Researcher: The starting design is a 90-residue minibinder: GYIQQLIDLIKEFSAASTRLFSLLFALFFRKNFKIEVTDGEDASDKDKEAKKKAIRKNYRKDKKKLADEYEPIFDNIEARIIAVKEKMAQ

Its target is a BFN domain-containing protein: MVEVHVAGVALDQISNMPIIILKDNDERELPIWVGMFEAQAILMVLENITPPRPMTHDLLKNVVYTLGANLKRVVITGLNNNTYFAKLIIFIDGAIREIDSRPSDAIALALRTNSPIYVDPSVMSSSIPITPIDDEEVRRFKEQLKNIELEDFL

Co-folded model of the target and the binder:
């Protein structure tokens, strides 16, 4: 298992989808494409944004804690049909239980509970391409940034 | 070598881009929350719409300011990529 942290939320300017960027201790990156609401749930914790009322993931945390459970870790597993999966590893009633989850929900909950995030080595080993960047690609990025409207992703 | 220099520049670009978009998303979500709070206030519809217009105007200003702050970072990365490519061509 490879431990990662959330480095931030980027934008895929081709698909116009937010990307959760996970990084390991060797600066290897795992991008996870998500929707805007999934990115919101994660970024609220990362950037200390207080919503006007508790959000779904805050409620989820409260349910877990109220039932006397502890989220021990989350694990990003497998790529199946270009979809990552996750597991919540929960300790309750003296036993470990695993709950299937979307990666975005697992990450959002892990951040709220300060729980470690792990990635299966097989997922991580295929995920850090070394691609030469062209100065023309940087120029195109700068031009696209001038016209971006985040409302278009809702 | 030159290849490693390009790899390092890719990493710099990725980190800067990620940080910029994290901040842009944060501005966007904060703006939307301010709108939501305004809609829930005990005030006239006219007063609410005036406040929301001000919130959106400040959001557009802050978005532009943030983009302008990052432009020289990307200009620098572009220039360094060009310099490495020129040395490689020799």
């Amino acid at each position: 298992m490879v431990e990662v942290h959330v480095a931030g939320v980027a934008l895929d300017q081709i698909s116009n989808m937010p990307i959760i960027i996970l990084k390991d201790n060797d600066e290897r990156e795992l991008p996870i494409w998500v929707g805007m609401f999934e990115a919101q749930a994660i970024l609220m914790v990362l950037e200390n944004i207080t919503p006007p009322r508790p959000m779904t993931h805050d409620l989820l945390k409260n349910v877990v804690y109220t039932l006397g459970a502890n989220l021990k870790r989350v694990v990003i597993t497998g790529l199946n049909n270009n979809t990552y999966f996750a597991k919540l590893i929960i300790f309750i009633d003296g036993a470990i239980r695993e709950i299937d989850s979307r990666p975005s929900d697992a990450i959002a909950l892990a951040l709220r509970t300060n729980s470690p995030i792990y990635v299966d080595p097989s997922v991580m080993s295929s995920s850090i391409p070394i691609t030469p960047i062209d100065d023309e690609e940087v120029r195109r990025f700068k031009e696209q940034l001038k016209n971006i409207e985040l409302e278009d992703f809702l | 070598g030159y290849i490693q220099q390009l790899i390092d520049l890719i990493k710099e670009f990725s980190a800067a881009s990620t940080r910029l978009f994290s901040l842009l998303f944060a501005l966007f979500f904060r703006k939307n929350f301010k709108i939501e709070v305004t809609d829930g206030e005990d005030a006239s519809d006219k007063d609410k719409e005036a406040k929301k217009k001000a919130i959106r105007k400040n959001y557009r200003k802050d978005k532009k300011k943030l983009a302008d702050e990052y432009e020289p970072i990307f200009d620098n990365i572009e220039a360094r990529i060009i310099a490495v490519k020129e040395k490689m061509a020799q």

How does the binder sit?

Modeller: All structures and changes in binding here are computed, not measured. The binder's first helix lays F13 and F21 against target F141 and its neighbours, F25 and F29 against target M36 and L43, and F33 against the target loop around P52. Its second helix adds salt bridges to target residues including D135 and K142. This design is our reference until a step improves on it.

Researcher: Does K31Y/E36W make it bind the target better?

Modeller: No, it is predicted to bind far worse. In the reference, binder K31 pairs with target E151, while binder E36 touches target P52 and pairs with R53. Neutral aromatics cannot keep those salt bridges, which may explain the loss, but the variant has no reliable placement and neither replacement is tested alone.

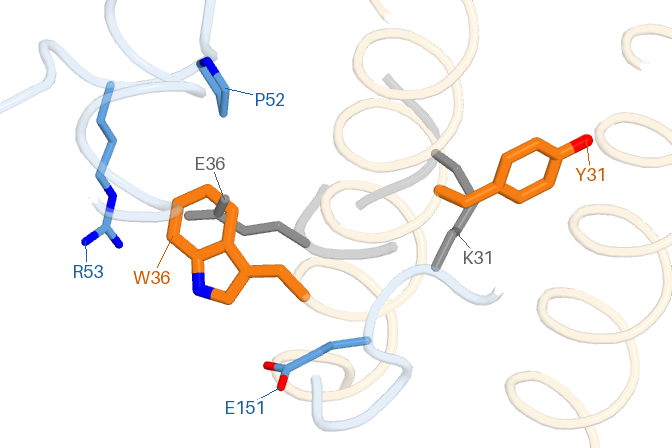
K31Y/E36W beside target P52, R53 and E151, with old side chains gray, new ones orange and target residues blue. In every panel, a dashed line is a polar contact in that particular model; the text goes by what most predictions agree on, which may be fewer bonds.

Researcher: Does S22Y help or hurt?

Modeller: It hurts predicted binding badly. Binder S22 hydrogen-bonds to the backbone of V9, on a target strand. No trustworthy pose emerges with tyrosine, whose ring is probably too bulky for so close an approach.

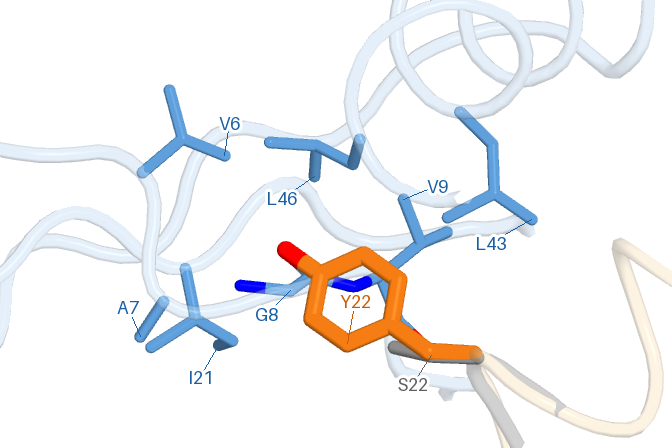
S22Y laid onto the reference pose, near target G8, V9, I21 and L43.

Researcher: Is F13S/T18M likely to make the binder stickier?

Modeller: No, it is expected to be far less sticky. Binder F13 rests against target I133, V138 and F141, whereas serine only grazes the last two. Methionine at binder 18 keeps target I21 but trades G8 for A7, and binder S22 loses its backbone-to-backbone bond with target V9. Lost hydrophobic cover and crowding at the strand could both contribute.

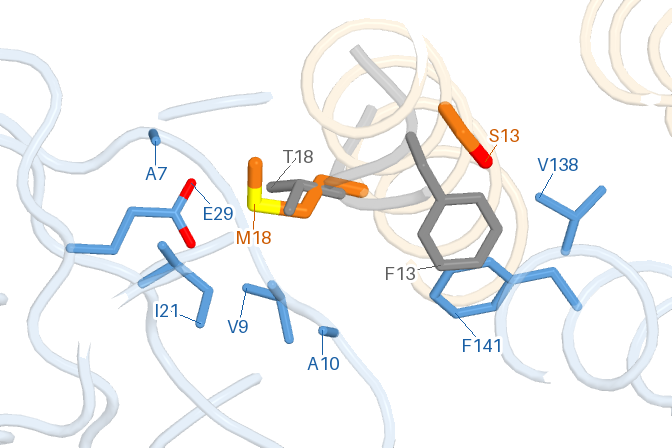
F13S/T18M with target A7, I21, V138 and F141.

Researcher: Is S22Q an upgrade or a downgrade?

Modeller: A large predicted downgrade. Glutamine keeps the bonds to target V9, reaches L43 and hydrogen-bonds to E47. However, binder S14 loses its bond to target E29, and binder T18 leaves target I21. As with tyrosine, I suspect size: a longer side chain can add contacts while unsettling its neighbours.

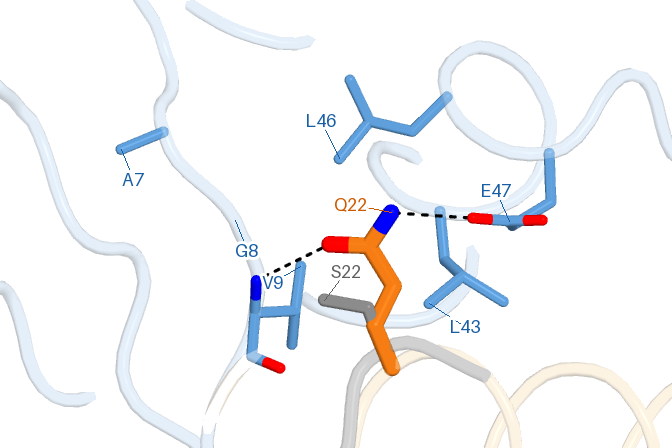
S22Q with target V9, L43 and E47.

Researcher: Does F33I/E78D weaken or strengthen binding?

Modeller: It greatly weakens modelled binding. Isoleucine at binder 33 keeps target M44 and P52 but gives up Q40, I49 and P51. On the second helix, the shorter aspartate keeps the salt bridge to target K142 but loses the one to R139. Both replacements reduce reach, and either could be responsible.

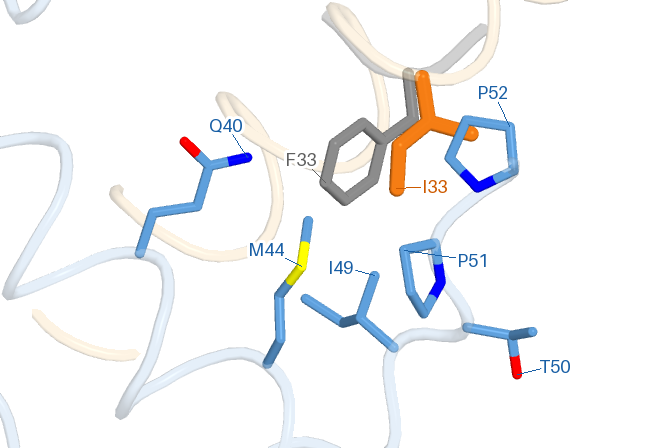
F33I with target Q40, M44, I49, P51 and P52.

Researcher: Does F29I make it bind better?

Modeller: Yes, predicted binding goes up. Phenylalanine here contacts target M36, A39, Q40 and L43. Isoleucine keeps Q40 and L43 and exchanges the others for M44 and I49, while binder F21 gains target V9 and L150 but loses F141. The compact, branched hydrophobe may let the helices settle together more comfortably. F29I joins the reference.

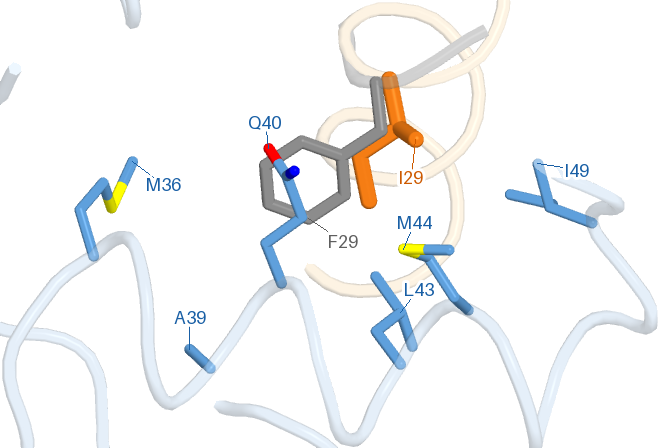
F29I with target M36, Q40, L43, M44 and I49.

Researcher: Does I77M help or hurt?

Modeller: Neither; the prediction is about the same. Neither side chain at this second-helix position holds a steady contact with the target, which probably explains the indifference. The reference keeps I77.

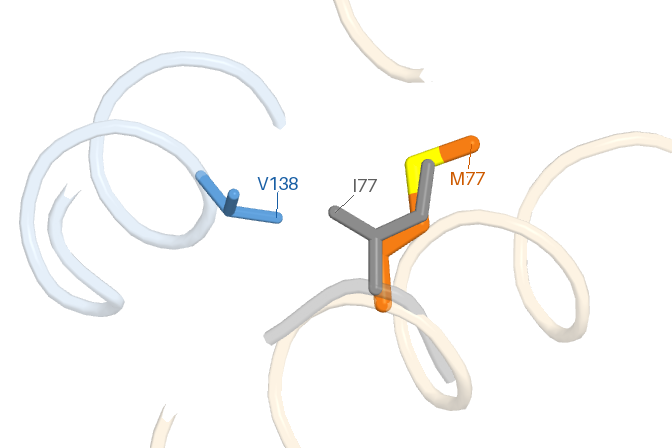
I77M with target V138.

Researcher: Is I81R likely to make it stickier?

Modeller: No, expected binding is essentially unchanged. Binder I81 leans on target D135. Arginine forms a salt bridge there and bonds to the backbone of target I133, but binder K85 loses its bridges to target D134 and D135. One positive residue seems to displace another at this acidic patch. I81 stays.

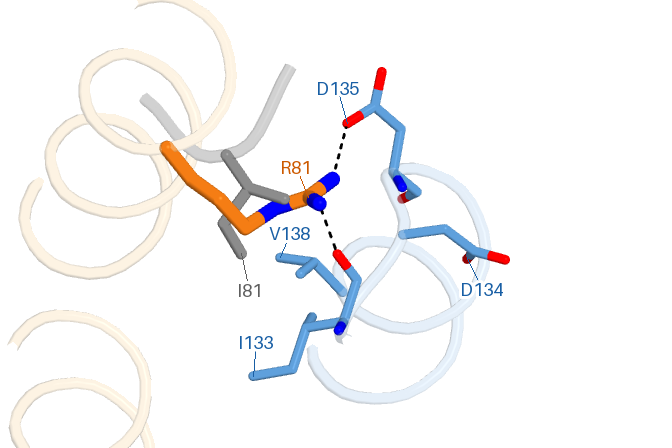
I81R with target I133, D134 and D135.

Researcher: Is F25L/F28N an upgrade or a downgrade?

Modeller: A downgrade, as modelled. Leucine at binder 25 retains target M36, Q40 and L43 but no longer reaches A39 or L150. Asparagine at binder 28 keeps target L150 and hydrogen-bonds to E151, but loses L154. The rings probably cover this largely hydrophobic surface better, though their separate shares are unknown.

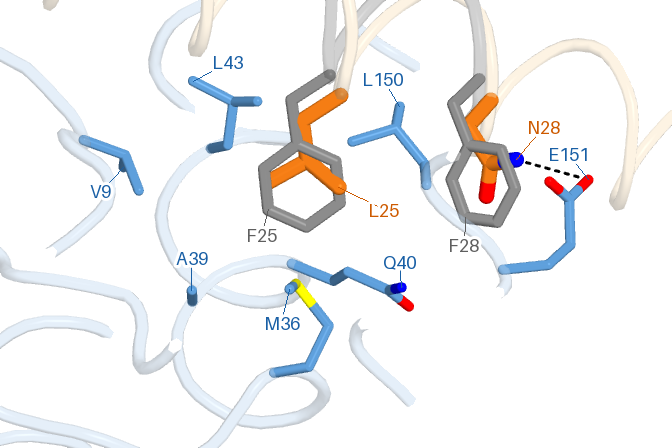
F25L/F28N with target M36, A39, L43, L150 and E151.

Researcher: Does F25D weaken or strengthen binding?

Modeller: It sharply weakens predicted binding. Binder F25 spans target M36, A39, Q40, L43 and L150, and with aspartate there is no dependable pose. Burying a charge among mostly nonpolar residues is costly, and the ring's packing would be lost too.

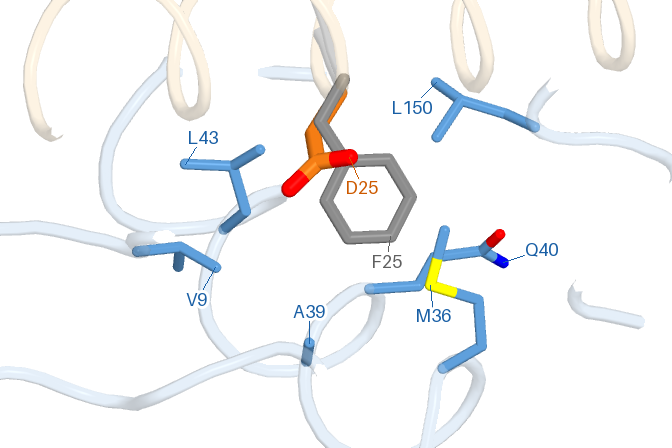
F25D laid onto the reference pose, near target M36, A39, L43 and L150.

Researcher: Does A26M make it bind better?

Modeller: No, computed binding is far worse. Binder A26 sits against target E47. Methionine also reaches target I49, but binder R30 loses its bond to the E47 backbone, and binder F33 loses target M55. The spot apparently has little room for a long side chain.

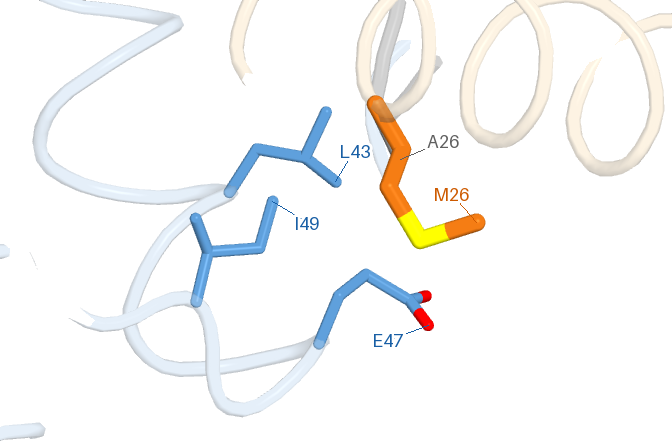
A26M with target L43, E47 and I49.

Researcher: Does I10R/L20V help or hurt?

Modeller: It helps predicted binding. Binder I10 simply rests on target P132 and I133. Arginine lies along target I130, T131 and I133, hydrogen-bonds to T131 and the backbones of T131 and P132, and forms a salt bridge with E137. Its long stem and charged tip seem suited to a loop offering both nonpolar surface and backbone oxygens. Valine at binder 20 keeps target L145 and adds F141, so credit cannot be assigned to either alone. Both enter the reference.

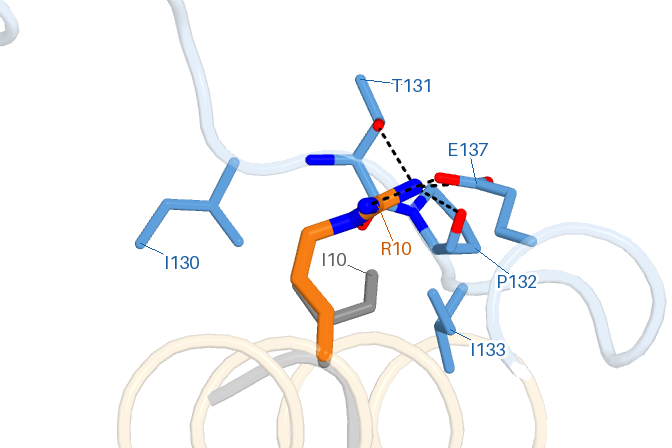
I10R with target I130, T131, P132, I133 and E137.

Researcher: Is K11E/F33L likely to make it stickier?

Modeller: No, modelled binding holds about level. Binder 11 loses its contact with target I130, and leucine at binder 33 only brushes target M44, I49, P51 and P52, where phenylalanine sits snugly. The contacts don't explain why this costs so little. Neither replacement is kept.

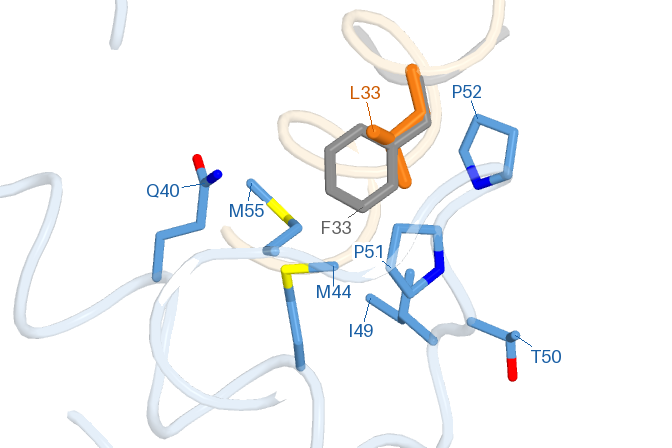
F33L with target M44, I49, P51, P52 and M55.

Researcher: Is F33W/F74A an upgrade or a downgrade?

Modeller: A predicted downgrade. Tryptophan retains the partners of binder F33 except target T50. Alanine at binder 74 keeps target K142 but loses F141, which binder Y70 now touches. Removing the second helix's ring at 74 is a plausible cause, but tryptophan's bulk could also matter.

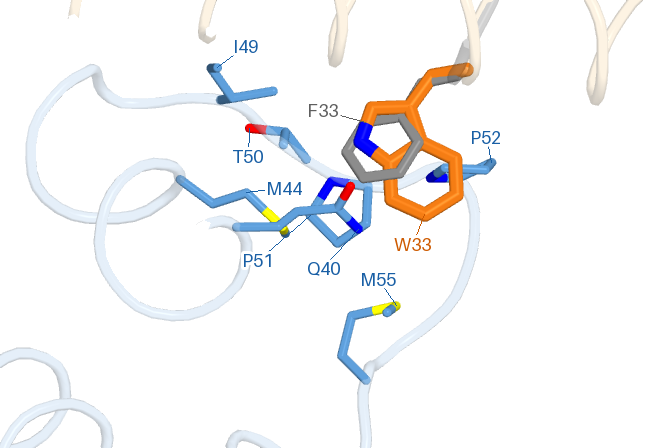
F33W with target M44, I49, T50, P52 and M55.

Researcher: Does I3E weaken or strengthen binding?

Modeller: Neither; computed binding is steady. Binder I3 skims target P132, and glutamate makes fuller contact but gains no salt bridge. This end of the helix seems peripheral, and I3 stays.

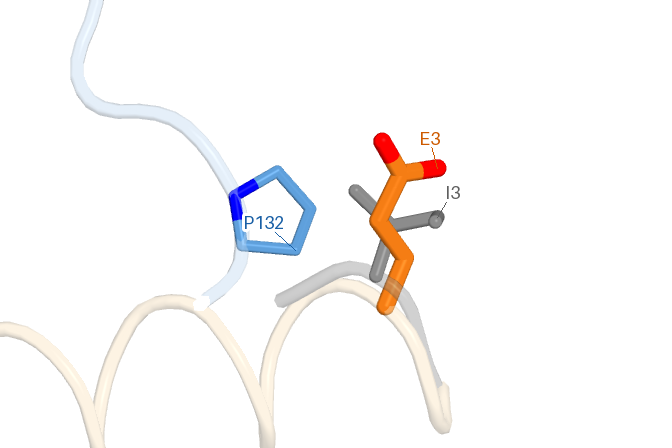
I3E with target P132.

Researcher: Does L6V/I29K make it bind better?

Modeller: No, it is predicted to bind far worse. Valine preserves binder L6's contacts with target P132 and I133. Lysine at binder 29 keeps target Q40 and M44 but loses L43 and I49, and binder S22 loses a bond to target V9. Charge in a hydrophobic site is the likelier cause, although this step does not isolate it.

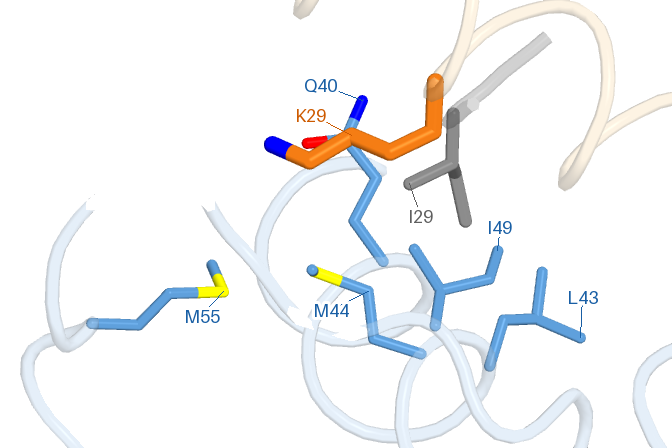
I29K with target Q40, L43, M44 and I49.

Researcher: Does A26M/F28R help or hurt?

Modeller: It hurts modelled binding. Methionine again extends from target E47 to I49. Arginine at binder 28 leaves target L150, E151 and L154 to touch F153 and bond to its backbone, while binder F21 and F25 also lose target L150. Crowding and lost packing may both count. The drop is smaller than for A26M alone, but the reference differs, so that does not show that arginine compensates.

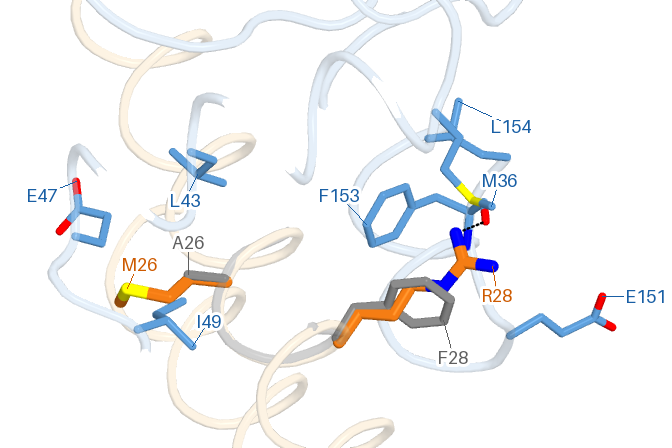
A26M/F28R with target E47, I49, E151, F153 and L154.

Researcher: Which design comes out best overall?

Modeller: The one carrying I10R/L20V/F29I, with a confidently modelled interface and far better predicted binding than the start: GYIQQLIDLRKEFSAASTRVFSLLFALFIRKNFKIEVTDGEDASDKDKEAKKKAIRKNYRKDKKKLADEYEPIFDNIEARIIAVKEKMAQ

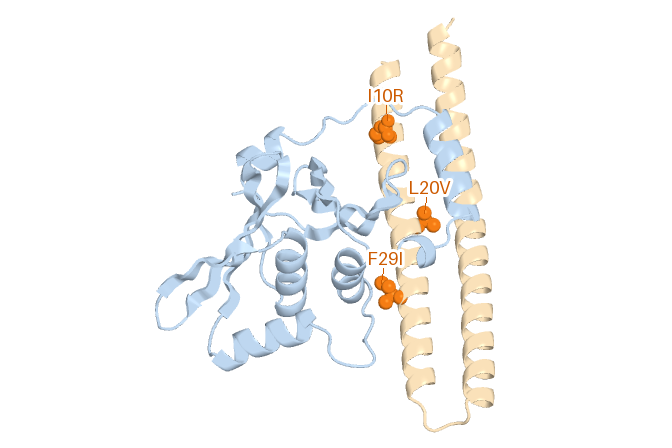
The final complex, with the target pale blue, the binder pale orange and the I10R/L20V/F29I side chains as orange spheres.

Researcher: What does this target want from a binder?

Modeller: The predictions favor a hydrophobic helix face, with phenylalanine at binder 25 and isoleucine at 29 covering the patch around target L43. They also favor keeping rings at binder 13, 28 and 74, though that evidence comes from paired replacements. Binder F21 is central but untested, and binder 33 tolerates leucine, at least alongside K11E.

Between those large residues, they favor small ones: serine at binder 22 against the target strand, and alanine at binder 26 against target E47. Around that core, they favor arginine at binder 10, reaching the target's T131 loop and E137, together with valine at binder 20, and probably the charges of binder K31 and E36.

They argue against bulk at binder 22 or 26, charge at 25 and probably 29, and new local contacts that come at the expense of neighbouring ones.